Designing a minibinder against a DUF1993 domain-containing protein

The starting design is a 78-residue minibinder with three helices. It lays the loop between its first two helices across the target, a DUF1993 domain-containing protein from leotiomyceta, while the helices add contacts alongside.

Target sequence, possibly one domain of the protein: MPGLYKQTVPVFIHYLINLSHLLTKGAQFCEQKEGMTAASMLSFRLIEDMRGLAYQVQSCSNTAKFTIERLGPHDVPTLEDTETTFDELQERIKRTIEILETAKPEAMDAMEDKEVIMETKMGNFRFATGQEYVSNYAIPNFHFHLTTAYCIMRHLGVPLGAFDYLKDVFHKV

Starting design: MSLPPRIQRRAEEWVFSLLFQFGVADPEGPKVDDAEELDENIPFARSKAAEAAEDGDDELAAVYRAAVEIIKELRRKV

Predicted complex (target, then binder):
């Protein structure tokens, strides 16, 4: 069975590259479509109690980054949550990938059976094992925010399909 | 006067879920203005309570009314 590193870091990197691809198409759509500004797309919410597109990208980035911080404990840089343009979000994605490339596979894999504590303003929450953290929280949460970003852009008319989300996943034999 | 523990627990769970979605309780989310978000969520929670009462779901209405009080208490601490 693959360790926690192989289940997370290379997969998160692949899907962050795909997120960058989605955002490239989103930005191109704003340049071509009258009435659609980058600012309006980046702040657009599918529903009033969900955050807009920029927030979803920042959340993907943070979920991936905190996975290597919590599972292979080492200090990772703080990312400012100040992006207001597509170019700034692309730089955030690049920076997130660079951070993920510093992950230490053996340290992460050693957390497979170790407790993970998530500290929040509303209290602390416990995952009994690093495997539980990865399987039940980190991977689902990453894809929740990635899917929300996809759906915001597609709802607004960006020409996205499954193979933009799953870019370079399928290899014909 | 305390609420039944079931009502209080449901309200706490709903408030956590809501504030997680708005970033206040999301330890991995982007930074947000906690006071502004809590101020917006008080009337939202009140509207949920009114909707539940109008639907005749008295227990759910009580849950949302308890949620309003939880959010107000959190706001006082910010």
């Amino acid at each position: 069975m693959p360790g926690l590193y192989k289940q997370t870091v290379p997969v998160f990197i692949h899907y962050l590259i795909n997120l960058s691809h989605l955002l490239t198409k989103g930005a191109q759509f704003c340049e071509q479509k009258e009435g659609m500004t980058a600012a309006s797309m980046l702040s657009f919410r599918l529903i009033e109690d969900m955050r807009g597109l920029a927030y979803q990208v920042q959340s993907c980035s943070n979920t991936a980054k905190f996975t290597i911080e919590r599972l292979g404990p080492h200090d990772v840089p703080t990312l400012e949550d100040t992006e207001t343009t597509f170019d700034e979000l692309q730089e955030r994605i690049k920076r997130t990938i660079e951070i993920l490339e510093t992950a230490k596979p053996e340290a992460m894999d050693a957390m497979e059976d170790k407790e993970v504590i998530m500290e929040t303003k509303m209290g602390n929450f416990r995952f009994a094992t690093g495997q539980e953290y990865v399987s039940n929280y980190a991977i689902p949460n990453f894809h929740f925010h990635l899917t929300t970003a996809y759906c915001i852009m597609r709802h607004l008319g960006v020409p996205l399909g499954a193979f933009d989300y799953l870019k370079d996943v399928f290899h014909k034999v | 006067m305390s609420l039944p523990p079931r009502i209080q627990r449901r309200a706490e769970e709903w408030v956590f879920s809501l504030l997680f979605q708005f970033g206040v309780a999301d330890p991995e989310g982007p930074k947000v203005d906690d006071a502004e978000e809590l101020d917006e969520n008080i009337p939202f929670a009140r509207s949920k309570a009114a909707e539940a009462a109008e639907d005749g779901d008295d227990e759910l209405a009580a849950v949302y009314r308890a949620a309003v009080e939880i959010i107000k208490e959190l706001r006082r601490k910010v």

In the binder's loop, Pro27 rests on target Met118 and Thr120, Glu28 reaches target Arg70, and Pro30 sits against target Tyr55. The binder's first two helices meet a target loop carrying Glu48, Asp49 and Arg51. Every structure and outcome here reflects how a prediction model sees the interface, and none comes from an experiment. All mutations are in the binder, and each candidate is compared with the running best, initially the starting design.

1. What does Glu28→Asp do to a loop residue that forms a salt bridge with target Arg70, packs against Phe66 and hydrogen-bonds to Asn62, Tyr133 and Tyr137? Predicted affinity is far higher, and this becomes the running best. Asp28 keeps those partners except Tyr133, and binder Asp26 gains a hydrogen bond to target Tyr55. The shorter side chain may deliver the same charge while letting the loop settle more comfortably.

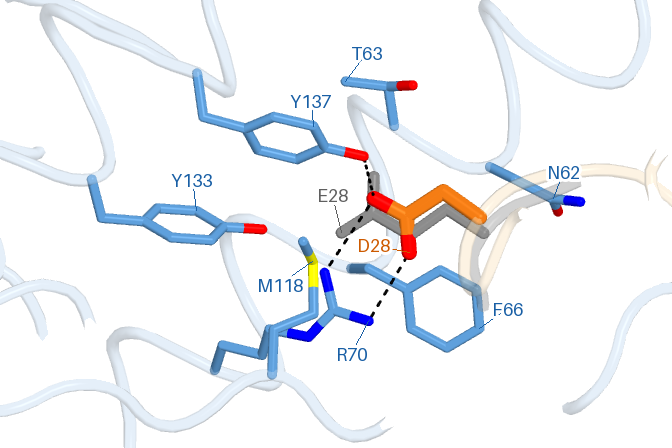
Glu28→Asp near target Asn62, Phe66, Arg70 and Tyr137, with the old side chain gray, the new one orange and target residues blue. Each close-up shows one of several predicted models, with close polar atoms joined by dashes; the description keeps to bonds found in a majority of the models.

2. Binder Pro30 nestles against target Tyr55, Gln58 and Asp81, so how does Pro30→His fare? It is predicted to bind far worse and is dropped. The model cannot place the binder reliably. Proline's compact ring probably both fits this surface and restrains the loop's backbone.

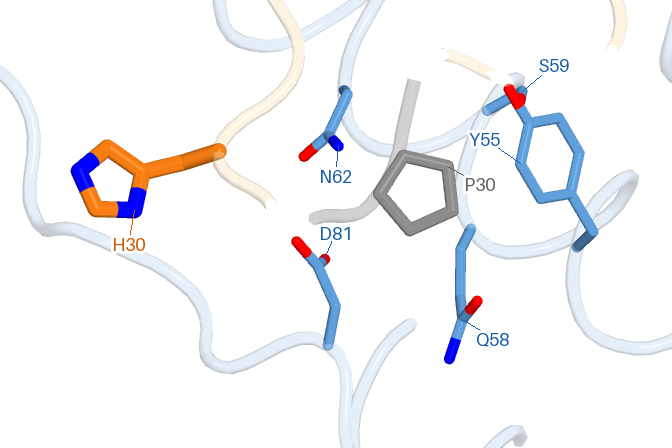
Pro30→His, overlaid on the earlier pose, near target Tyr55, Gln58 and Asp81.

3. What follows from Pro27→His + Pro30→Val + Phe44→Ser? Pro27 touches target Met118 and Thr120, Pro30 the target's Tyr55 patch, and Phe44, in the second helix, target Glu48 and Asp49. By the model, this candidate is far less likely to bind, and the running best stands. No dependable arrangement emerges. A looser loop and lost aromatic packing could both contribute, but their effects cannot be separated.

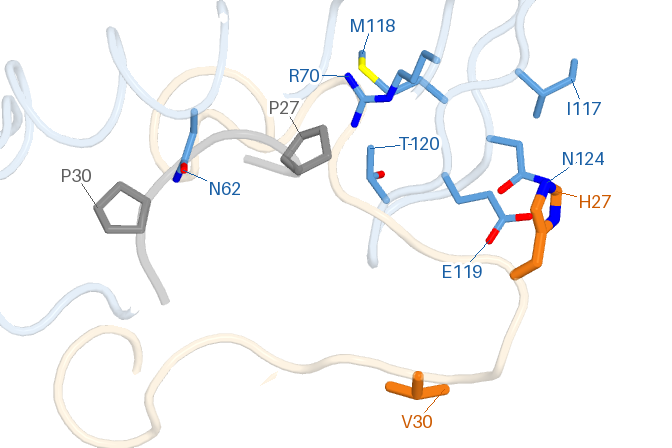
Pro27→His + Pro30→Val, overlaid on the earlier pose, with target Asn62, Met118 and Thr120.

4. How does Asp26→Tyr + Asp34→Glu + Glu37→Trp compare? Loop residue Asp26 hydrogen-bonds to target Tyr55, while Asp34 and Glu37 in the second helix pair with target Lys121 and Arg51, respectively. The modelled interaction gets weaker, so the mutations are left behind. Tyr26 bonds to target Asn141 and His145, and Glu34 keeps its salt bridge, but Trp37 only grazes target Arg51, which also loses its bond to the backbone of binder Phe22. Lost polar contacts may outweigh the gains, which include binder Val32 against Arg51 and binder Glu40 paired with target Arg45.

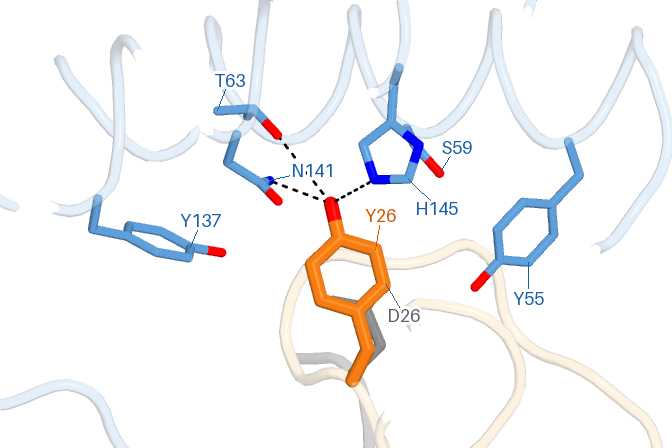
Asp26→Tyr with target Tyr55, Asn141 and His145.

5. What happens with Phe16→Tyr + Gly23→Ile + Asp26→Ser? Phe16, in the first helix, leans on target Met122; in the loop, Gly23 skims target Tyr55 and Asp26 bonds to it. The set is predicted to destabilize the complex greatly and is not kept. The binder shifts, with Tyr16 on target Met122 and Phe125, Ile23 on target Thr120 and Met122, and Ser26 just reaching target Lys121. Binder Phe22 loses target Asp49 and Arg51, and binder Pro27 loses target Met118. Replacing glycine with a branched residue may distort the loop, though that mutation is not tested alone.

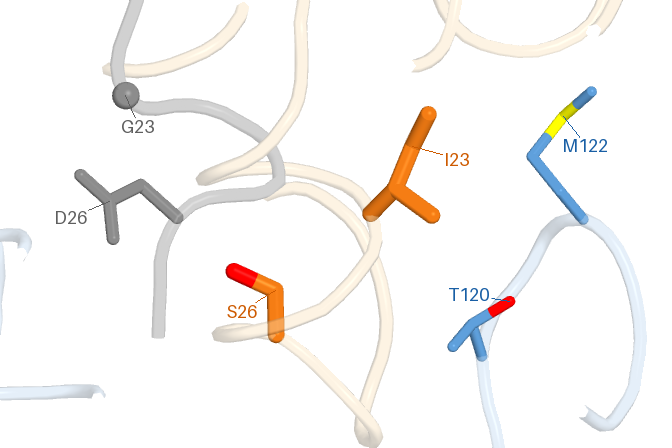
Gly23→Ile + Asp26→Ser near target Thr120 and Met122, with the old binder overlaid on the new pose.

6. Binder Asp28 pairs with target Arg70 and contacts Asn62, Phe66 and Tyr137, so what does Asp28→Met do at this partly aromatic site? Predicted affinity is far lower, and aspartate stays. The model finds no trustworthy placement. Methionine can pack against rings, but that apparently cannot replace the carboxylate's salt bridge and hydrogen bonding.

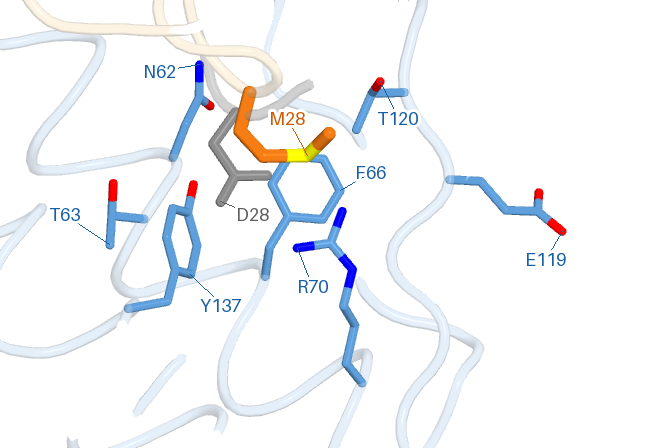
Asp28→Met with target Phe66, Arg70 and Tyr137.

7. And what of Asp28→Asn, which puts a similarly sized amide in place of the acid facing target Arg70 and Tyr137? This candidate is predicted to bind far worse and is set aside. Its position on the target is uncertain. Because asparagine preserves much of aspartate's shape and polarity, the negative charge is probably what matters.

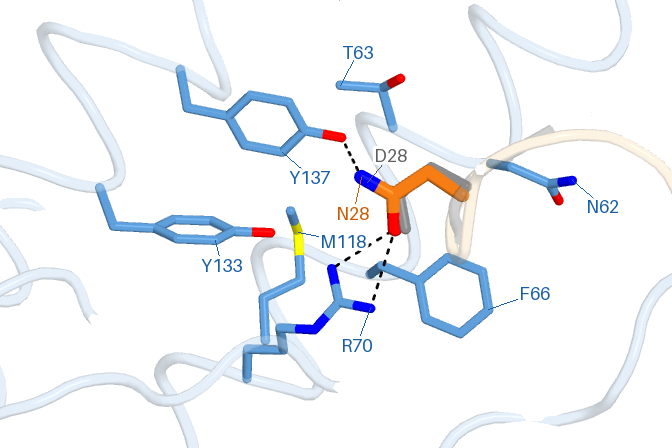
Asp28→Asn with target Asn62, Arg70 and Tyr137.

8. Ser47, in the binder's second helix, has no lasting contact with the target, so what comes of Ser47→Arg? The mutation is predicted to stabilize the complex and joins the running best. Arg47 forms a salt bridge with target Glu48. Its long, positive side chain likely spans a gap that serine cannot.

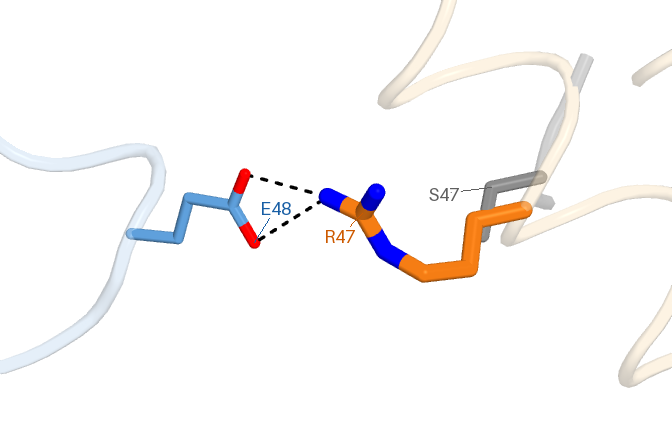
Ser47→Arg with target Glu48.

9. How does Lys31→Asn affect a loop position that hydrogen-bonds to target Asp81 through its backbone? The modelled interaction gets much weaker, and lysine is retained. Asn31 keeps that bond and binder Leu19 gains contact with target Met122, but binder Gln21 and Phe22 lose hydrogen bonds to target Asp49 and Arg51. The local contacts do not explain so large an effect; lysine's charge may help position this acidic loop.

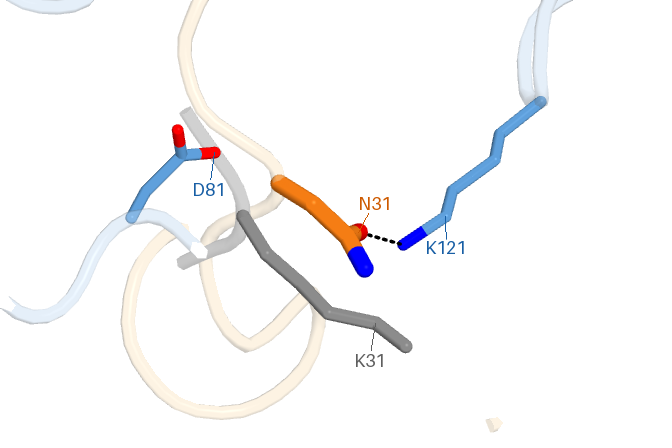
Lys31→Asn with target Asp81 and Lys121.

10. What does Gln21→Glu + Phe22→Leu do at the end of the first helix? Gln21 hydrogen-bonds to target Asp49, while Phe22 rests on that residue and bonds through its backbone to target Arg51. The candidate is predicted to bind better, and both mutations carry forward. Glu21 now lies against target Met50, and Leu22 against target Asp49 and Arg51. Binder Leu18 also reaches Asp49, although binder Phe16 leaves target Phe125. The smaller leucine may let the helix seat more closely, but either mutation could be responsible.

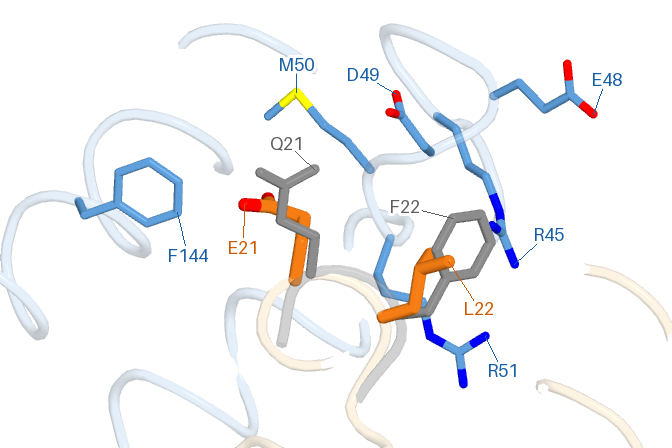
Gln21→Glu + Phe22→Leu with target Asp49, Met50 and Arg51.

11. With binder Glu21 lying against target Met50, how does Glu21→Phe turn out? Predicted affinity is lower, so glutamate remains. Phe21 contacts target Phe144 instead of Met50. A flexible polar side chain may suit this position better than a rigid ring, despite the hydrophobic neighbours.

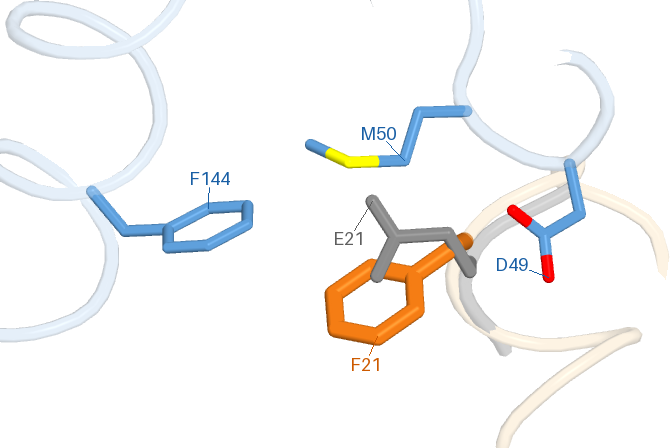
Glu21→Phe with target Asp49, Met50 and Phe144.

12. What about Pro30→Arg, where proline sits against target Tyr55, Gln58, Ser59 and the acidic Asp81? The model makes this candidate much less likely to bind, and it is discarded. Arg30 merely brushes target Asn62 and Asp81, and the binder moves. Its Phe16 and Leu19 gain packing around target Met122, but its Glu21, Leu22 and Asp28 lose contacts with target Met50, Asp49 and Asn62, respectively. As with histidine, the likely cost is losing proline's fit and rigidity.

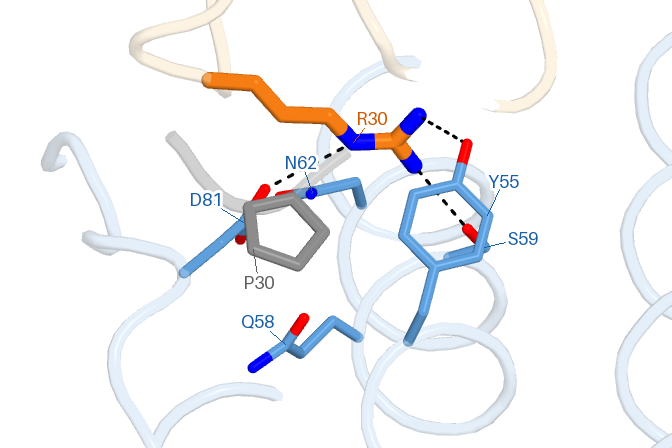
Pro30→Arg near target Tyr55, Asn62 and Asp81, with the old binder overlaid on the new pose.

13. Where does Gly29→Ala + Glu37→Thr + Ala67→Gly lead? Gly29 in the loop lightly touches target Tyr55, Ser59, Asn62 and Asp81; Glu37 pairs with target Arg51; and Ala67, in the third helix, makes no consistent target contact. The modelled interaction gets stronger, giving a new running best. Ala29 packs against target Tyr55, Thr37 hydrogen-bonds to target Arg51, and Gly67 remains unengaged. Binder Phe16, Glu21 and Leu22 gain contacts with target Phe125, Tyr55 and Met50, respectively. Alanine's methyl group plausibly fills a small space and steadies the loop, though the result belongs to the whole set.

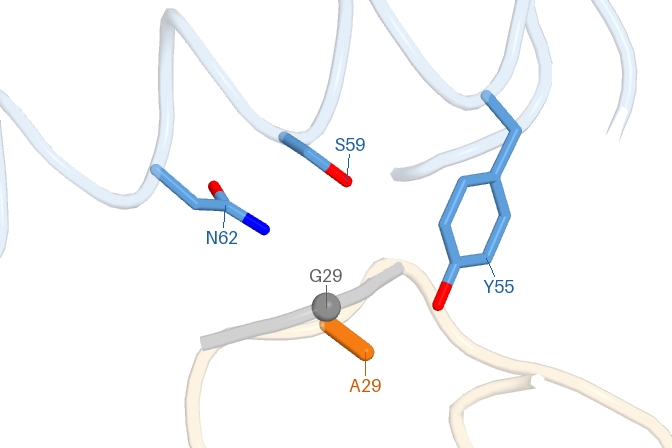
Gly29→Ala with target Tyr55, Ser59 and Asn62.

14. How does Phe20→Asp + Leu22→Lys + Asp28→Leu fare? Phe20, in the first helix, grazes target Tyr55 and Tyr137, Leu22 covers target Asp49, Met50 and Arg51, and Asp28 pairs with target Arg70. The combination is predicted to destabilize the complex severely and is dropped. The model settles on no convincing arrangement. Given the other uncharged replacements for binder Asp28, its loss could suffice, so little can be concluded about the accompanying mutations.

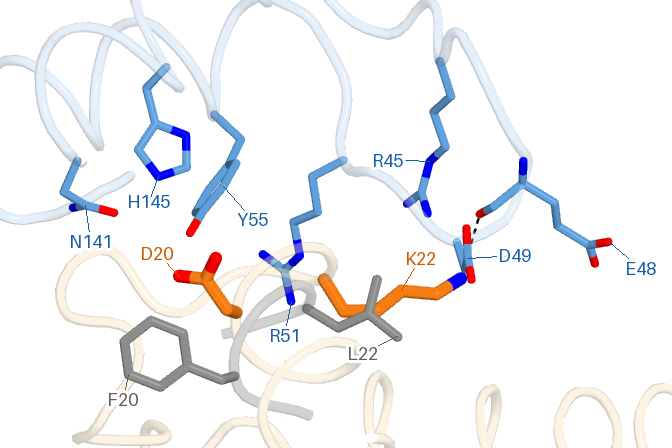
Phe20→Asp + Leu22→Lys with target Asp49, Arg51 and Tyr55.

15. What does Leu22→Trp do where leucine lies across target Asp49, Met50 and Arg51? It is predicted to bind worse, and leucine stays. Trp22 reaches target Arg45 and bonds to the backbone of target Asp49, but gives up Met50. Binder Ala25 gains target Met122, while binder Leu18, Glu21 and Val32 lose packing on target Asp49, Phe144 and Arg51. The bulky ring seems to make its contacts at its neighbours' expense.

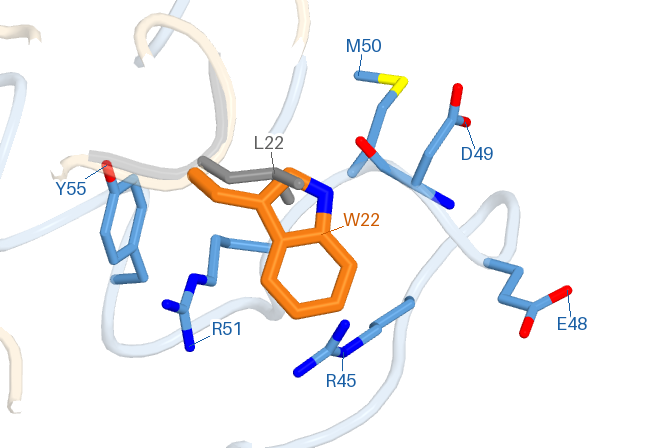
Leu22→Trp with target Arg45, Asp49, Met50 and Arg51.

The best design overall is candidate 13, carrying Gln21→Glu + Phe22→Leu + Glu28→Asp + Gly29→Ala + Glu37→Thr + Ser47→Arg + Ala67→Gly. It is predicted to bind far better than the starting design, and the model is confident of its interface.

Final design: MSLPPRIQRRAEEWVFSLLFELGVADPDAPKVDDAETLDENIPFARRKAAEAAEDGDDELAAVYRAGVEIIKELRRKV

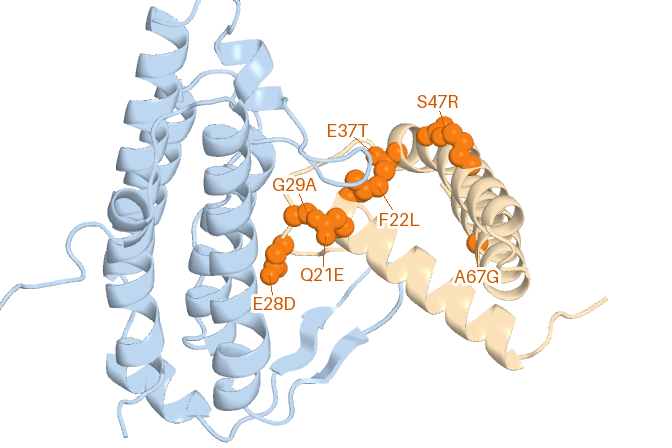
The final complex, with the target pale blue, the binder pale orange and side chains that differ from the start as orange spheres.

Above all, the predictions favor a short acid at binder position 28, facing target Arg70 and Tyr137. They also favor proline at 30 against target Tyr55, Gln58 and Ser59, lysine over asparagine at 31, and arginine at 47 to reach target Glu48. Glutamate at 21 and leucine at 22 near target Met50, alanine at 29 on target Tyr55, and threonine at 37 beside target Arg51 belong to favored combinations, though their individual contributions are uncertain.

By the same predictions, the things to avoid are removing the charge at binder position 28, replacing the proline at 30, and putting large aromatic rings at 21 or 22. A new contact seems to help most when the binder's loop and the neighbouring packing stay in place.